# Substitutions in a minibinder against the DRBM domain of ribonuclease 3

The target was the DRBM domain of ribonuclease 3 from *Shewanella putrefaciens*.

Target sequence: DAKTLLQEYLQGLKKPLPDYQVINIEGDAHDQTFTVECRIEDLSQSVIGVASSRRKAEQIAAAQVLELLKK

Starting binder sequence: SRFRRKFLRAARSGNLRRVIRLIIRQVRRIQRLKREKGGEARDQAERMMDELQRSAAAAAKIEIEVQGAVKAGKIPAEAAGLDEEDDDDQ

All structures and binding effects described here were computed, and none was measured.

## Round 1: tyrosine in place of Ala56

According to the model, tyrosine in place of the binder's Ala56 probably impaired recognition of the target relative to the starting design, which remained the baseline. The alanine, in helix 3, had only grazed target Ile48. With tyrosine the binder could not be placed reliably, which suggested that the aromatic ring was too large for the site.

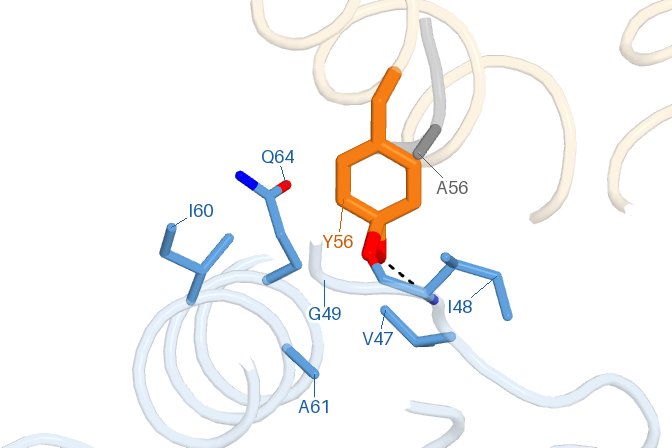
Tyrosine (orange) in place of Ala56 (gray), with target residues in blue, including Ile48, Ile60 and Gln64. These views use one predicted model apiece and draw its polar contacts as dashes; the text goes by what most predictions agree on, which may be fewer bonds.

## Round 2: tyrosine in place of Lys34

The predicted change in binding for tyrosine in place of Lys34 was a large decrease. This helix 2 lysine had rested against target Asp31 and formed a salt bridge with it, whereas the variant had no dependable bound arrangement. Losing the charge pair was a plausible cause, and lysine was kept.

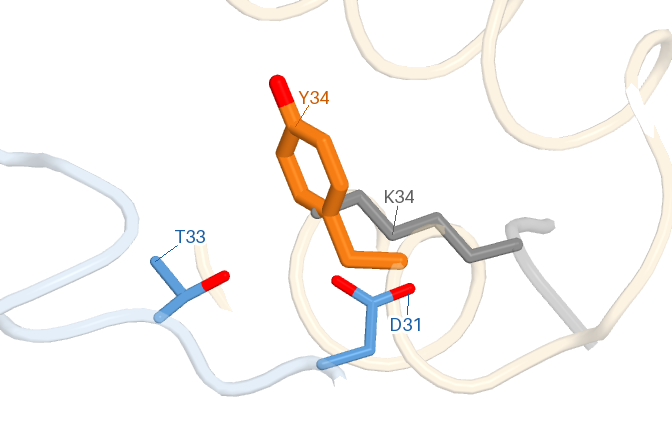
Tyrosine in place of Lys34, overlaid on the baseline pose beside target Asp31 and Thr33.

## Round 3: asparagine in place of Met49

The variant with asparagine in place of Met49 was predicted to bind about as well as the baseline and was not adopted. Methionine, in helix 3, had lain against target Thr33 and Val50, while the shorter, polar asparagine made no lasting contact. A new hydrogen bond from binder Gln67 to target Ser44 may have offset the loss.

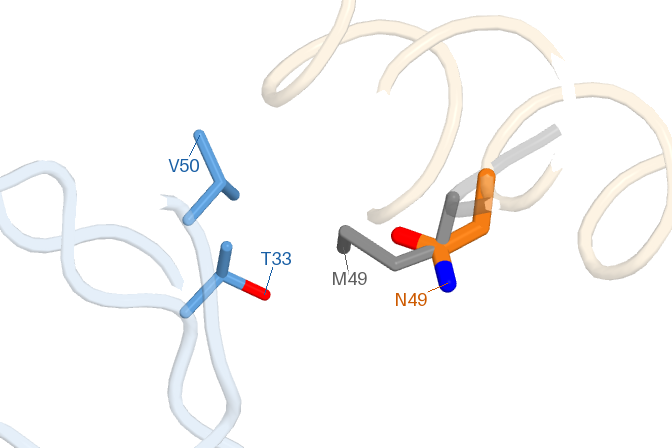
Asparagine in place of Met49, with target Thr33 and Val50.

## Round 4: isoleucine in place of Ala56

With isoleucine in place of Ala56, predicted affinity increased, and this variant became the baseline. Isoleucine sat against target Ile48, a strand residue that alanine had scarcely reached. Elsewhere, binder Leu16 gained contact with target Gln45, and binder Leu52 lost contact with target Val50. Taken with the tyrosine result, this implied room for a medium aliphatic side chain but not for a large ring.

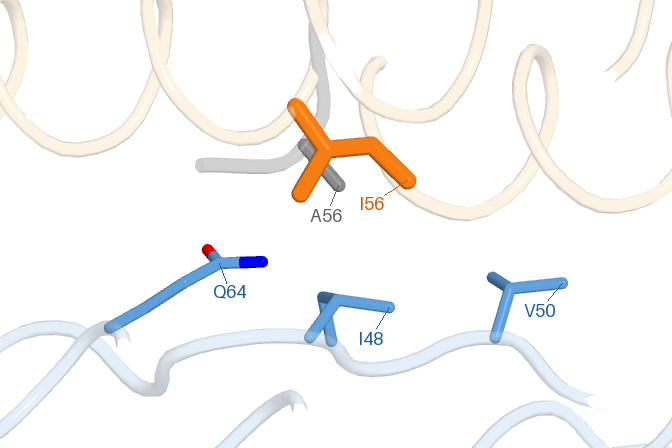
Isoleucine in place of Ala56, with target Ile48, Val50 and Gln64.

## Round 5: methionine in place of Gln53

Methionine in place of Gln53 was computed to be strongly destabilizing for binding and was discarded. The glutamine, in helix 3, had hydrogen bonded to the backbone of target Val50, and without it the model settled on no convincing complex. Methionine has a similar length but no amide, so the missing bond was a likely explanation.

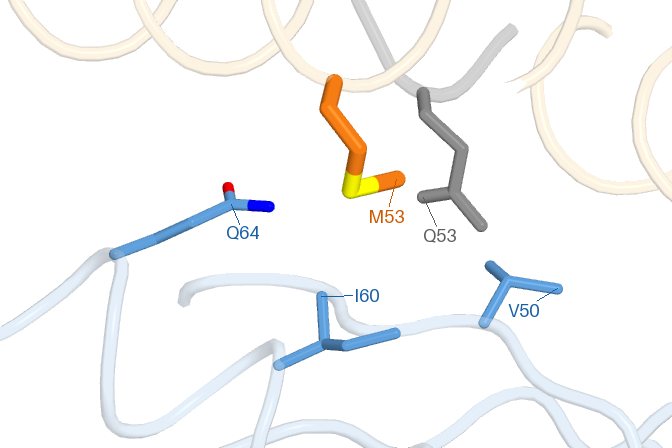
Methionine in place of Gln53, with target Val50, Ile60 and Gln64.

## Round 6: alanine in place of Gly68

In short, the prediction for alanine in place of Gly68 was little or no change in binding. Neither residue at this helix 3 position engaged the target consistently, so the added methyl group presumably had little to act on. The baseline kept glycine.

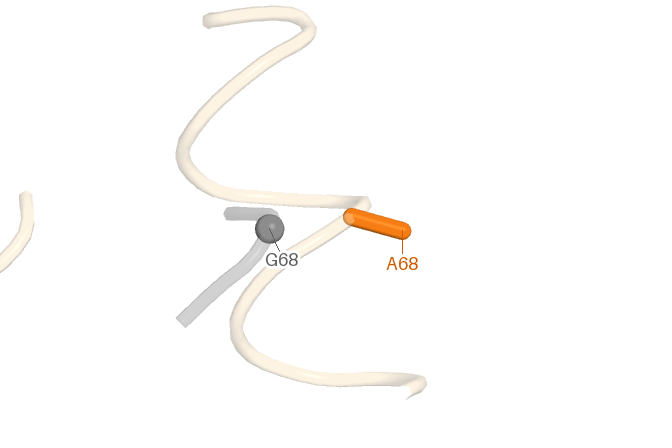
Alanine in place of Gly68, with no target residue near enough to be drawn.

## Round 7: alanine in place of Ile64

In the model, alanine in place of the binder's Ile64 probably enhanced recognition, and it joined Ile56 in the baseline. The helix 3 isoleucine had contacted target Leu43 and Leu68. Alanine gave up those contacts, but its backbone hydrogen bonded to target Gln45. Binder Ala60 also gained a backbone bond to that glutamine and came against target Gln64. The smaller side chain may have let the helix settle closer to the target.

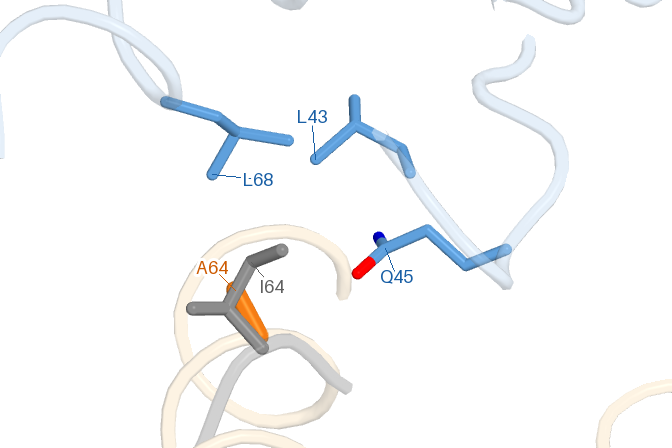
Alanine in place of Ile64, with target Leu43, Gln45 and Leu68.

## Round 8: serine in place of Lys61

The computed effect of serine in place of Lys61 was a decrease in binding, so lysine stayed. In helix 3, lysine had brushed target Gln64 and Leu68, and serine brushed only the latter. The backbones of binder Ala60 and Ala64 lost their hydrogen bonds to target Gln45, although that of binder Gly14 gained one. Serine favors helices less than lysine does and may have unsettled this segment.

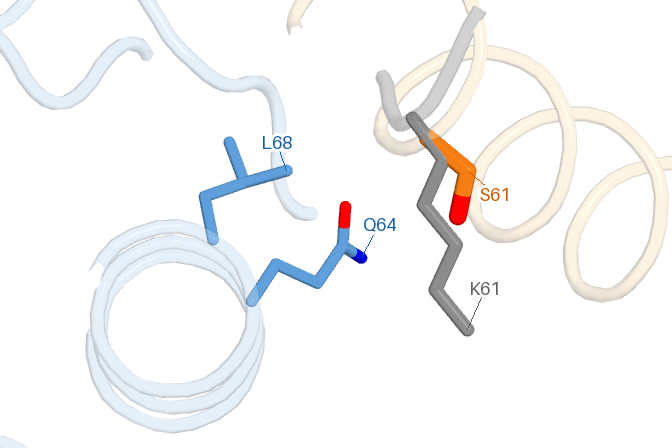
Serine in place of Lys61, with target Gln64 and Leu68.

## Round 9: asparagine in place of Val27

The variant with asparagine in place of Val27 was predicted to bind less well and was set aside. In helix 2, asparagine preserved valine's contacts with target Glu26 and Thr33 and added a hydrogen bond to target Thr35. However, binder Ala60 and Ala64 lost their backbone bonds to target Gln45, and Ala60 parted from target Gln64. The local gain may have come at the expense of the fit along helix 3.

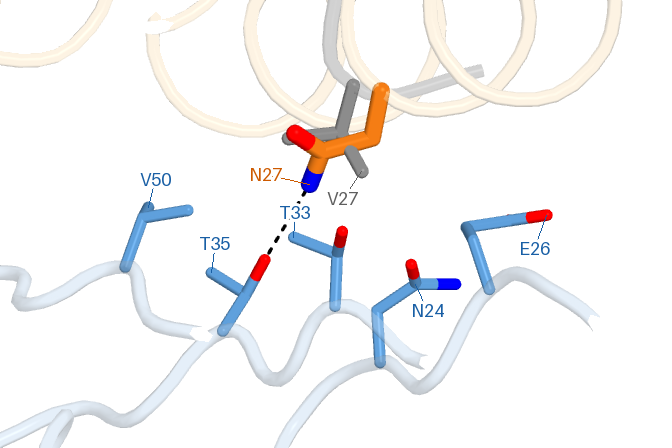
Asparagine in place of Val27, with target Glu26, Thr33 and Thr35.

## Round 10: valine in place of Gln53

With valine in place of Gln53, predicted affinity fell sharply, and the baseline was unchanged. No reliable complex emerged. Valine is short and nonpolar, and probably suffered because it could not reproduce glutamine's hydrogen bond to the backbone of target Val50.

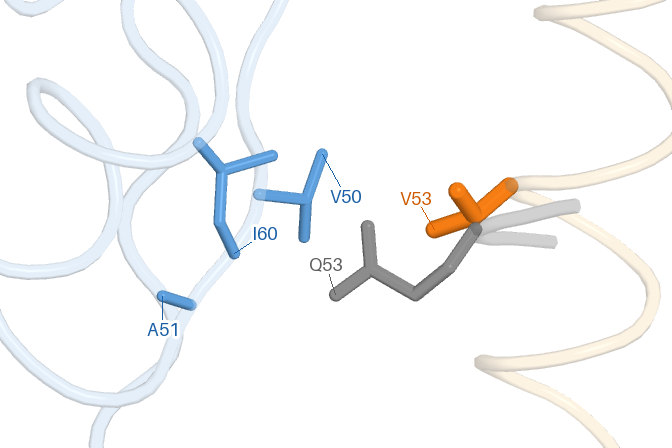
Valine in place of Gln53, overlaid on the baseline pose beside target Val50, Ala51 and Ile60.

## Round 11: leucine in place of Gln53

Leucine in place of Gln53 was modelled as strongly destabilizing for binding, and glutamine was retained. The binder's placement was again uncertain. Leucine and methionine both suit helices, so the simplest reading of all three substitutions here was that nonpolar bulk could not replace the amide's bond to target Val50.

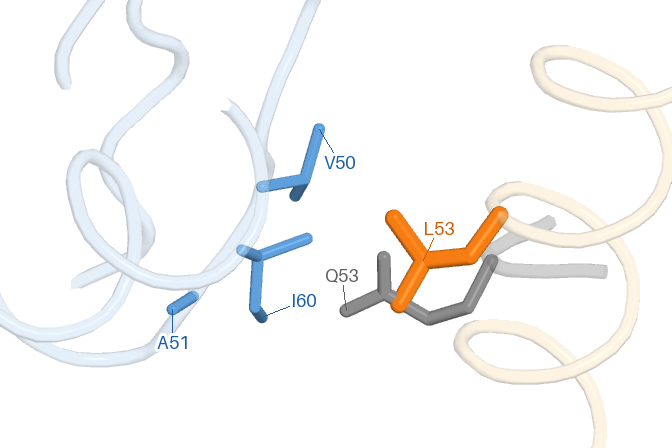
Leucine in place of Gln53, overlaid on the baseline pose beside target Val50, Ala51 and Ile60.

## Round 12: histidine in place of Glu63

Put briefly, histidine in place of Glu63 was expected to weaken binding, and it was not carried forward. The helix 3 glutamate had hydrogen bonded to target Gln45, whereas histidine merely leaned against it. Binder Ala64 also lost its backbone bond to that residue, and binder Ala60 its contact with target Gln64. A flexible carboxylate seemed the better partner for the target's amide.

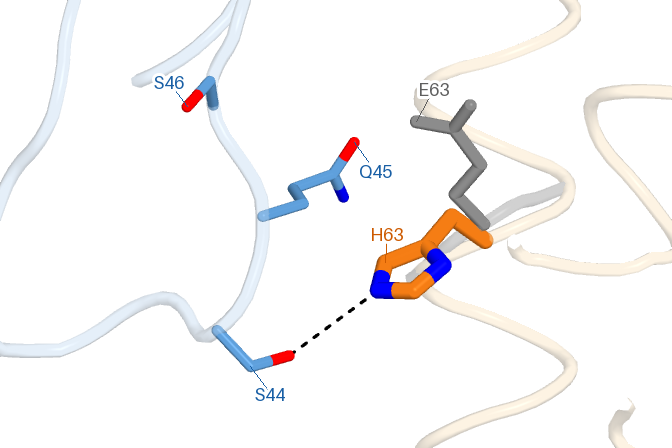
Histidine in place of Glu63, with target Ser44, Gln45 and Ser46.

## Round 13: histidine in place of Leu16

The model indicated that histidine in place of Leu16 probably enhanced recognition, and the substitution entered the baseline. Leucine, in helix 2, had rested on target Gln45. Histidine lay against both Gln45 and Ser46 of that target loop and hydrogen bonded to the serine's backbone and side chain. Binder Gln67 also gained a bond to the backbone of target Ser44.

Meanwhile, binder Ala60 and Ala64 lost their backbone bonds to target Gln45, and Ala60 its contact with target Gln64. These interactions therefore appeared dispensable when the polar loop was engaged in another way.

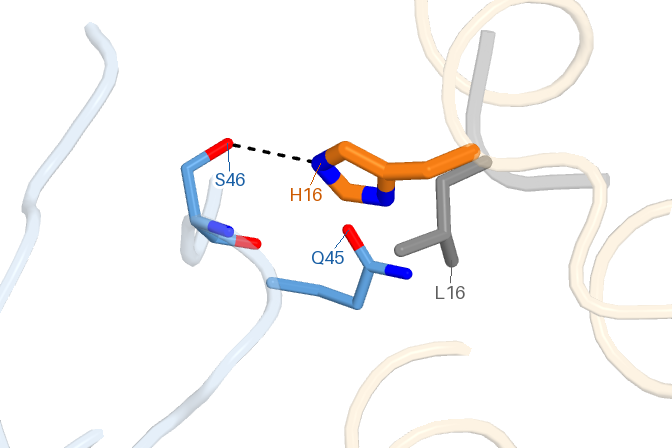
Histidine in place of Leu16, with target Gln45 and Ser46.

## Round 14: glycine in place of Ala60

The predicted change in binding for glycine in place of the binder's Ala60 was negligible, and alanine stayed. In helix 3, alanine had sat against target Leu68, while glycine only skimmed target Gln64 and Leu68. Binder His16 also lost its close packing with target Ser46. Neither loss appeared to matter much.

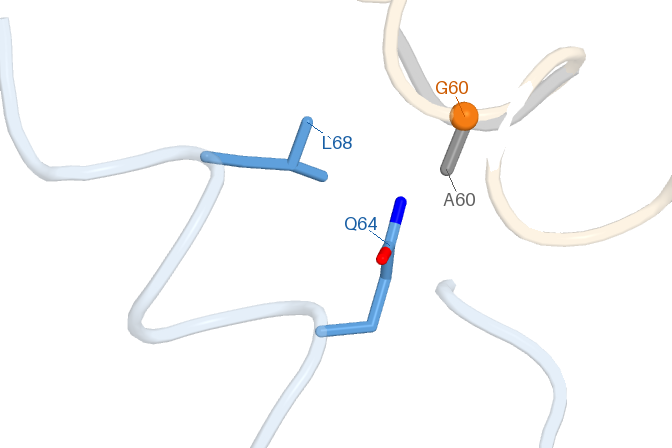
Glycine in place of Ala60, with target Gln64 and Leu68.

## Round 15: tryptophan in place of Gly14

The variant with tryptophan in place of Gly14 was predicted to bind much as the baseline did and was not kept. The loop glycine had hardly reached target Gln45, whereas tryptophan lay across target Ser44 and Gln45. Binder Ile20 gained packing against target Ile23, as did binder Glu63 against target Gln45. The contacts did not explain the absence of a benefit.

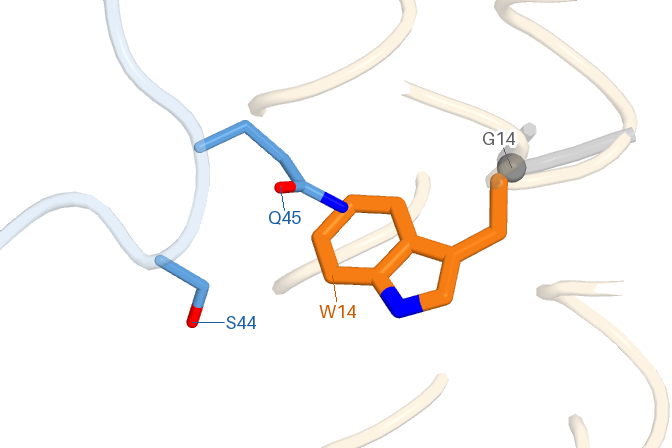
Tryptophan in place of Gly14, with target Ser44 and Gln45.

## Round 16: valine in place of Ile24

With valine in place of the binder's Ile24, predicted affinity was roughly maintained, and the baseline stood. Both side chains reached from helix 2 to target Asn24, and binder Ala60 regained contact with target Gln64. Isoleucine's extra carbon seemed to contribute little.

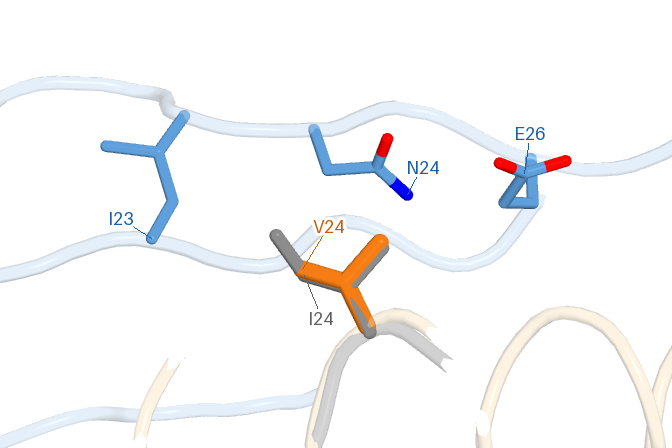
Valine in place of Ile24, with target Ile23, Asn24 and Glu26.

## Histidine, isoleucine and alanine in place of Leu16, Ala56 and Ile64

The best design overall combined His16, Ile56 and Ala64. It was predicted to bind far better than the starting design, and its interface was modelled with confidence.

Final binder sequence: SRFRRKFLRAARSGNHRRVIRLIIRQVRRIQRLKREKGGEARDQAERMMDELQRSIAAAAKIEAEVQGAVKAGKIPAEAAGLDEEDDDDQ

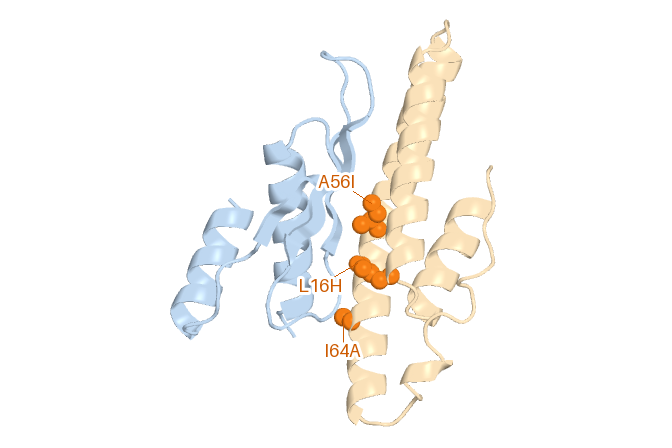
The whole final complex, with the target in pale blue, the binder in pale orange and the side chains of binder His16, Ile56 and Ala64 as orange spheres.

The predictions favored a binder that kept two polar side chains: Gln53, bonded to the backbone of target Val50, and the positively charged Lys34, paired with target Asp31. They also favored a medium aliphatic residue at binder position 56, against target Ile48 and Val50, and a small one at position 64. The target loop from Ser44 to Ser46 appeared to reward hydrogen bonding partners, notably histidine at binder position 16 and, in an earlier baseline, glutamate at 63.

Other modelled contacts were never tested by substitution. Binder Ile20 and Ile23 lay against target Ile48, and binder Arg28 and Arg42 formed salt bridges with target Glu26 and Asp31, respectively. Binder Gln31 hydrogen bonded to target Asp31 and Thr33, and binder Gln67 to target Ser44.

The predictions weighed most heavily against nonpolar residues at binder position 53 and tyrosine at 34. They also disfavored tyrosine at 56, serine at 61, asparagine at 27 and histidine at 63. Positions 14, 24, 49, 60 and 68 each tolerated the one substitution tried, and added contact alone did not ensure better predicted binding.